User: Here are a target, a NUDIX domain-containing protein from Streptomyces, and an 83-residue minibinder.

Target: MVNRLIGAAWHRLRGPLQWRLMWLAHATFMVGVTGVVRDDEGRVLLLHHRLWRKDTPWGLPTGYARRGEPFEQTVVREVREETGLDVAPGPLVRLTSGYHLRAEAAYEARLTGGTLRLDPREILDAGWYAPDDLPEGLIASHRELILGVGAESGASGAR

Starting design: SQRERDNVLYDELIRDFQAIRAELVRALREAGDGDRDDLELQIAIADRSIEILREGKAAGKTIEAAVNKLPSLLYRAEIGMRN

Computed backbone of the complex, before any changes:
């Protein structure tokens, strides 16, 4: 009796309340978005993070997508917020799943302008690096994104 | 009101991060050498998160505006802690 009444009440729900209950009933994921930002010379933008491990402080611009925000625009926003630079977004180059609470997406992006400004509470340095001369302190997953998306890197690995 | 709801959420989140920080400090006191750097980094991340929340509350920013910076900070920090 009670279970059938609860079921009938559920089917009568309308609009925003029904959507809220559906959101509570389904897994949701935060989407982390990383930008492989390249300049006209093919160099890649890397950031030196204060709050990352000391042996691997370098990485690509990254952050979570906001509600209603296309992931390409997350790249543009995060690069602007972290560095003051303007970029045009490019194609999706990697989507990674299997985490409990998030998915990860990586996009190409092209430098179009802006003036470098950093918040030293979070970013200690920024620089442009050739794909065959990436810093040793670059986290491995971002190195893979750069080399898997950019030019063939077999020659750089020999030296 | 929205301001009042945001202030309650700010206080709850700050308390949650302070509790996490306290757990990390206890873990640091008991840690072997291999875990120490990682725990210290996590404490620094908690401290920055508390700072962001306190600044947002003091500035009268909505909880949504402040929290949006937290997910990006935590994600970037998590990426950096991988190996």

How does the binder sit?

Model: Every structure and binding outcome here is predicted, and none is measured. The binder uses its second and third helices. On the second, L41 rests against the target's L51, W52 and R53 loop, while R48 and E55 pair with the target's E122 and R121, respectively.

On the third, S72 hydrogen-bonds to the target's E78 and Y64 backbone, and Y75 lies against target strands around G63, Y64 and R102. The binder's R76 reaches the target's acidic E78, E82 and E122, its I79 leans on the target's W52, and its own E78 pairs with the target's R102.

User: Call the best design so far the incumbent, and make each candidate by mutating it. Does S72N impair binding?

Model: No, it improves predicted binding, and this candidate becomes the incumbent. Asparagine keeps serine's hydrogen bonds to the target's E78 and Y64 backbone, while the binder's Y75 gains one to the target's T62. The longer side chain may seat the helix a little differently.

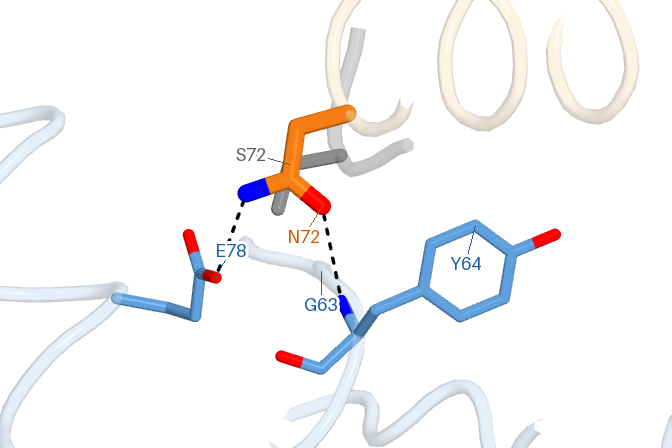
S72N beside target G63, Y64 and E78, with the old side chain gray, the new one orange and target residues blue. Only one of the repeated predictions is pictured each time, with dashes for its possible hydrogen bonds; a bond that most other predictions lack is treated as absent in the text.

User: Do R82N and N83A strengthen the binder's hold?

Model: No, predicted binding gets weaker. In the incumbent, R82 forms a salt bridge with the target's E104, despite the like-charged R102 nearby. The neutral asparagine rests on the target's Y99 instead, and A83 gives up a faint contact around the target's A140. The binder shifts, and its N72 loses the Y64 backbone bond. Either mutation could be responsible.

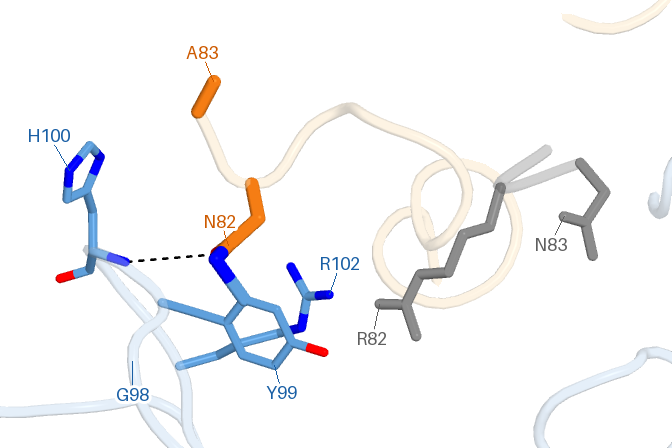
R82N and N83A near target Y99, H100 and R102, with the old binder overlaid on the new pose.

User: Describe the change in predicted affinity from L73F.

Model: It falls sharply. L73 only grazes the target's L51 and E122, and with phenylalanine there the binder has no reliable placement. The ring may be hard to accommodate in this incumbent, but there are no dependable contacts to confirm that.

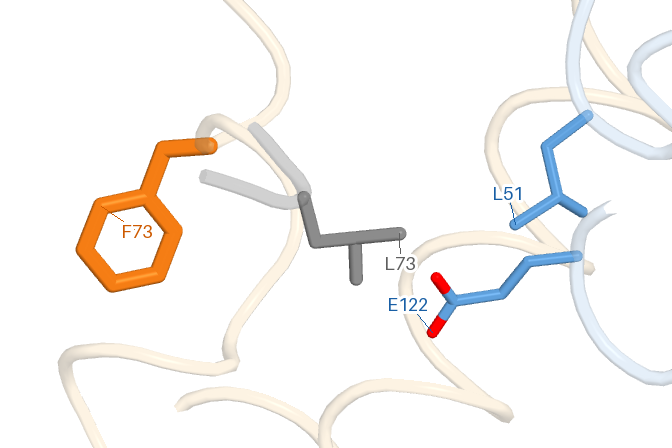
L73F near target L51 and E122, with the candidate overlaid on the earlier pose.

User: Would the binder hold more firmly with G80A?

Model: No, less firmly, the prediction says. G80 lightly brushes the target's W52, R53, T56 and I139, whereas alanine makes no lasting contact. The binder moves, and its N72 loses its bonds to the target's Y64 and E78. Alanine usually suits a helix, so the likelier problem is lack of room against the target.

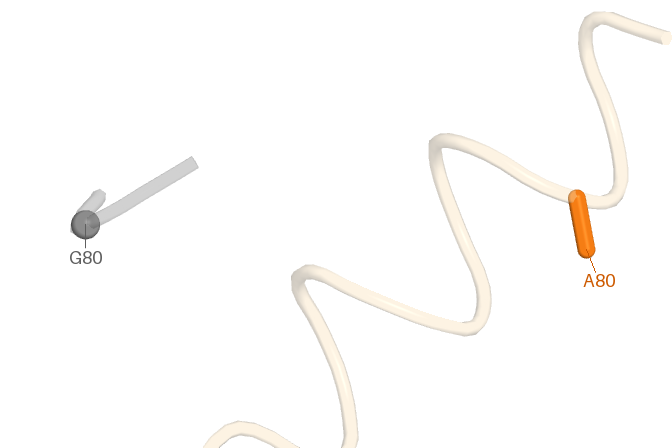
G80A, with the old binder overlaid on the new pose and no target residue near enough to draw.

User: Do I50M and L73F together impair binding?

Model: Yes, predicted binding is badly impaired. I50 has no regular partner on the target, and the candidate finds no convincing pose. L73F alone does the same, so all we learn about methionine is that it offers no rescue.

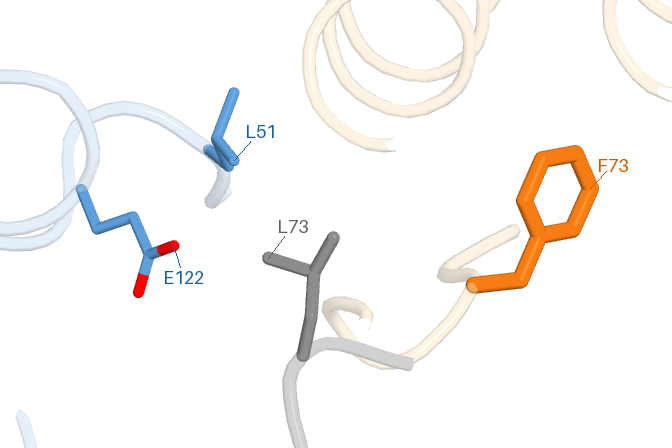
L73F from this pair near target L51 and E122, overlaid on the earlier pose.

User: Do N72L, L73I and Y75H strengthen the hold?

Model: No, predicted binding is far weaker, with no trustworthy placement. Leucine's side chain cannot make N72's hydrogen bonds, and histidine offers less surface than Y75 spreads over the target's G32, T62, G63, Y64 and R102. Isoleucine also adds branching near the backbone. Each is a plausible cost, but they cannot be separated.

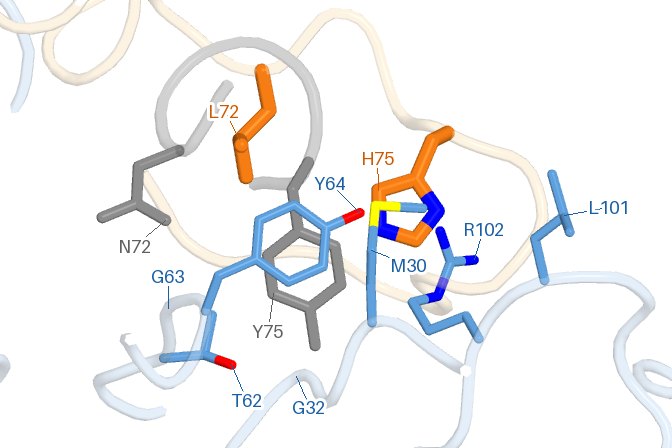
Y75H and N72L near target T62, G63, Y64 and R102, overlaid on the earlier pose.

User: What happens to predicted affinity with R76N?

Model: It falls. R76 forms salt bridges with the target's E78 and E82 and hydrogen-bonds to the target's T62 backbone. Asparagine keeps no stable contact, and the binder shifts. This acidic patch appears to need arginine's reach and positive charge.

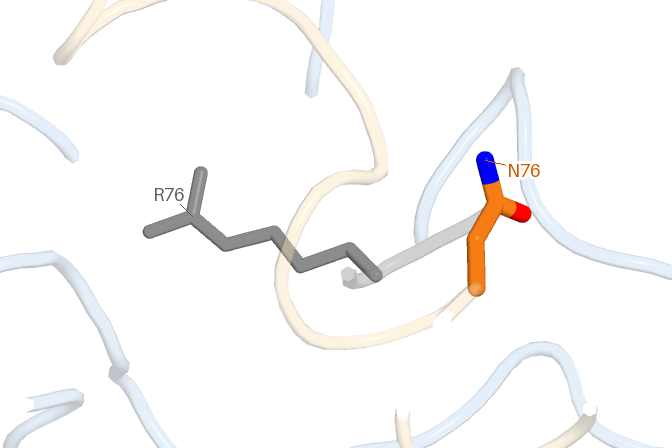
R76N, with the old binder overlaid on the new pose and no target residue within drawing range.

User: Would L41V with L73F give a firmer hold?

Model: No, the predicted hold is much looser, and the binder's position becomes uncertain. The shorter valine may cover the target's L51, W52 and R53 less well than leucine. However, L73F alone is enough for this outcome, so valine's effect is unknown.

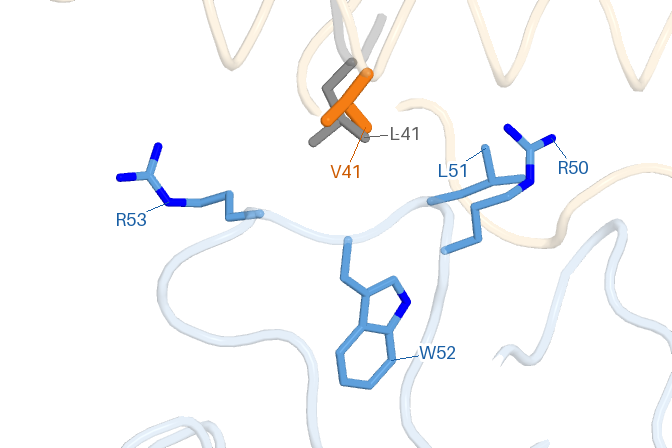
L41V near target L51, W52 and R53, overlaid on the earlier pose.

User: Does I79A impair binding?

Model: Yes, severely, in the prediction. Isoleucine lies against the target's W52, and alanine loses that contact. The binder shifts, breaking salt bridges from its D38 and R48 to the target's R53 and D119. Hydrophobic bulk against the tryptophan seems to anchor the wider interface.

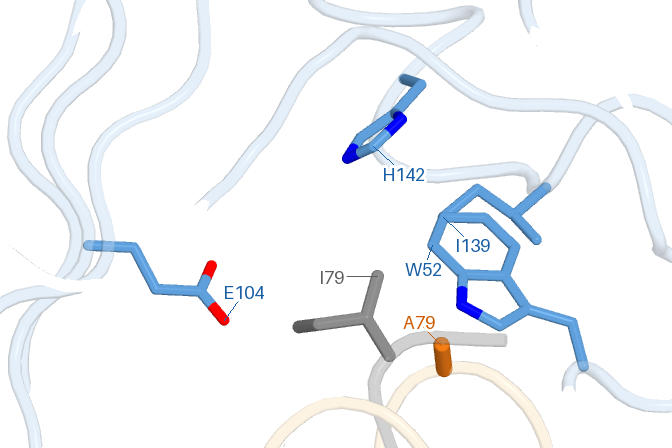
I79A among target W52, E104, I139 and H142.

User: Do L41V, E78W and G80V strengthen binding?

Model: No, it is predicted to be far weaker, without a credible pose. Tryptophan removes the charge that pairs the binder's E78 with the target's R102, and L41V shortens a hydrophobic contact. G80V adds bulk where even alanine is unfavorable, though the blame cannot be assigned to it alone.

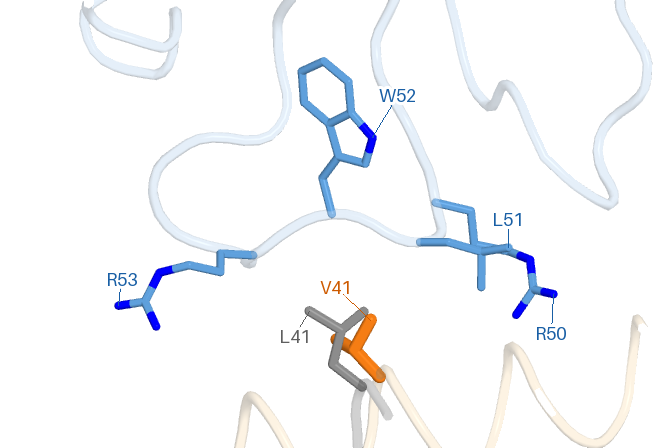
L41V from this combination near target L51, W52 and R53, overlaid on the earlier pose.

User: Describe the change in predicted affinity from E23A, P71Q and L73F.

Model: It rises greatly, making this the new incumbent. F73 now nestles against the target's L51 and E122. Q71 only skims the target's Y64, where proline sat snugly, and position 23 stays away from the interface. The binder's Y75 switches its hydrogen bond from the target's T62 to E104, and its R76 and I79 settle against T62.

So the effect of L73F depends on its background. Proline strains a helix, and replacing it may let this one adjust around the ring, but neither P71Q nor E23A is tested alone.

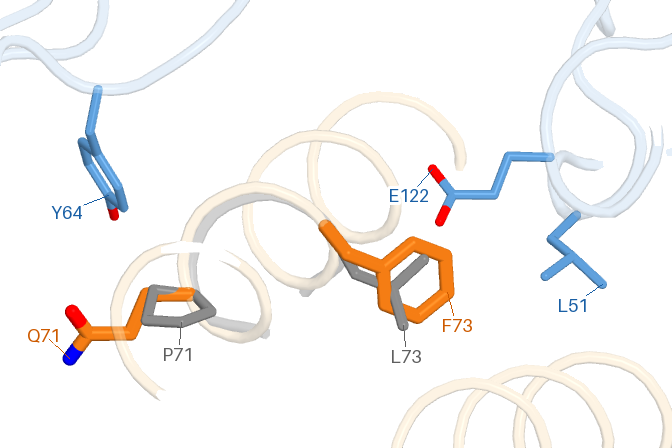
L73F and P71Q beside target L51, Y64 and E122.

User: Would the binder hold more firmly with R29A, A46V and N72S?

Model: No, about as firmly as before, by prediction, so the incumbent stays. Positions 29 and 46 make no sustained contact before or after. Serine preserves the bonds to the target's E78 and Y64 backbone, and the binder's N68 gains contact with the target's R66.

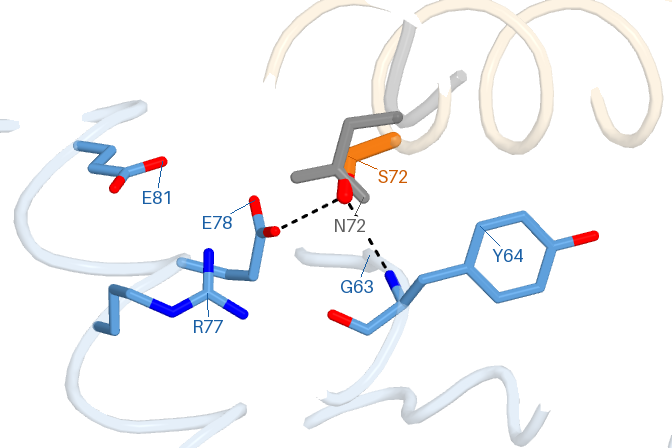
N72S from this combination near target Y64, R77, E78 and E81.

User: Does F73Y impair binding?

Model: Yes, predicted binding is impaired. Tyrosine stays against the target's E122 but loses L51. The added hydroxyl may pull the ring away from the leucine, which suits a purely hydrophobic partner.

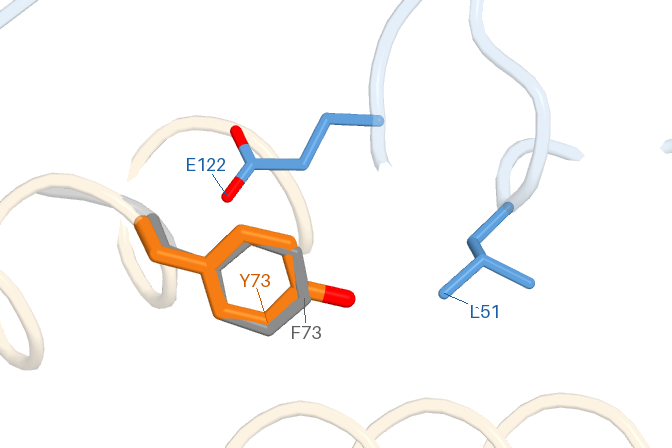
F73Y beside target L51 and E122.

User: Does N72S alone strengthen the hold?

Model: No, predicted binding stays roughly where it is, and the incumbent keeps N72. Serine again makes the same hydrogen bonds, and the binder's N68 again meets the target's R66. Asparagine's earlier advantage seems to depend on the background, since either small polar residue serves here.

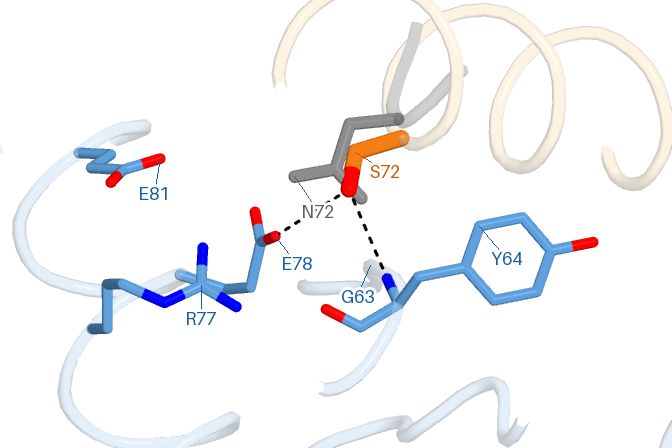
N72S alone near target Y64, R77, E78 and E81.

User: How does predicted affinity respond to E55Y and G80D?

Model: It falls steeply. Tyrosine forfeits E55's salt bridge with the target's R121. D80 presses on the target's W52 and R53 and hydrogen-bonds to T56 and the R53 backbone. Elsewhere, though, the binder's Y75 and E78 lose their bonds to the target's E104 and R102. The new contacts may come at the expense of the helix's fit, although E55Y could also explain the drop.

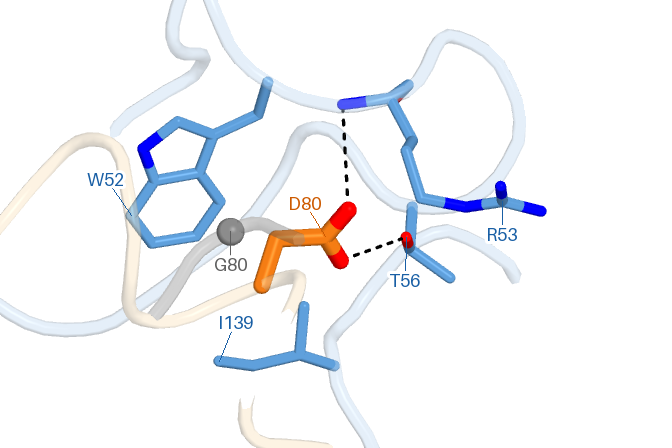
G80D among target W52, R53, T56 and I139.

User: Would I45M, E78Y and R82D give a firmer hold?

Model: No, a less firm one is predicted. M45, like isoleucine, hardly reaches the target's L51. Y78 lies against the target's R102 and hydrogen-bonds to it, but without the salt bridge. D82 loses arginine's pairing with the target's E104, whose charge it now shares. The binder's Y75 and I79 also leave the target's T62. The lost charge pairs are plausible causes, though neither is isolated.

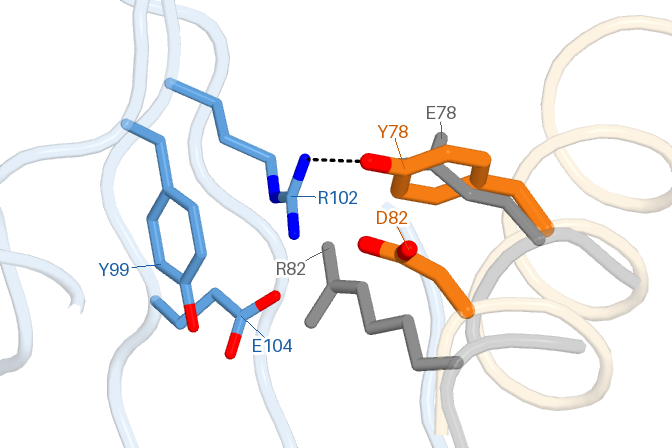
R82D and E78Y near target Y99, R102 and E104.

User: Do Q42R and N68F impair binding?

Model: No, they improve predicted binding, and this candidate replaces the incumbent. N68 has no consistent contact in the previous design, whereas F68 lies against the target's Y64 and R66, and aromatic rings pair well with both tyrosine and arginine. Position 42 stays out of contact, making F68 the likelier contributor, though it is not tested separately.

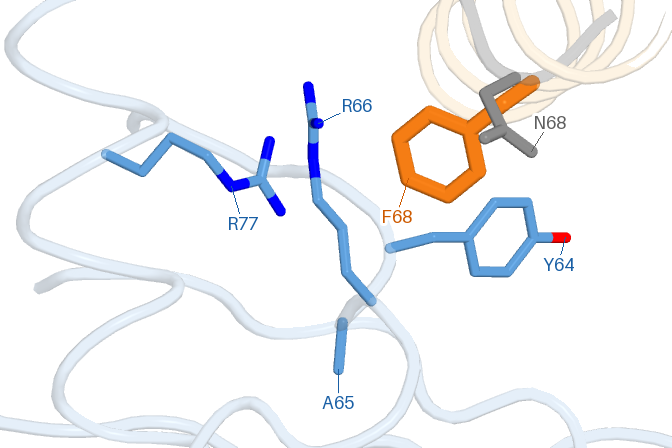
N68F beside target Y64, A65, R66 and R77.

User: Which design is best overall?

Model: That last candidate, which carries E23A, Q42R, N68F, P71Q, S72N and L73F. It is predicted to bind far better than the start, with a confidently modelled interface.

Final design: SQRERDNVLYDELIRDFQAIRAALVRALREAGDGDRDDLELRIAIADRSIEILREGKAAGKTIEAAVFKLQNFLYRAEIGMRN

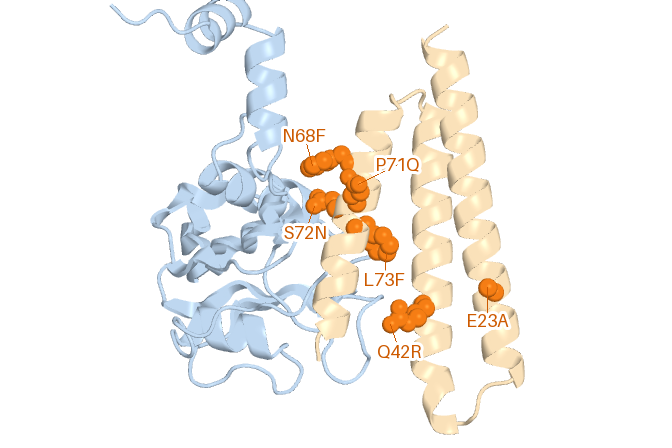
The final complex, with the target pale blue, the binder pale orange and side chains that differ from the start as orange spheres.

User: What does this target want from a binder?

Model: The predictions favor arginine at binder position 76 for the target's acidic patch, and hydrophobic bulk at 79 against the target's W52. They favor a small hydrogen-bonding residue at 72, and phenylalanine over tyrosine at 73, though that ring helps only in company with P71Q and E23A.

The best design also has F68 against the target's Y64 and R66, Y75 across its strands and L41 on its W52 loop. Around these, the binder's D38, R48, E55, E78 and R82 meet opposite charges. The evidence for these side chains is less direct, coming from contacts or combined mutations.

The predictions argue against shortening R76 or I79, giving up those charge pairs, or replacing G80, where alanine, valine and aspartate all appear in poorer candidates.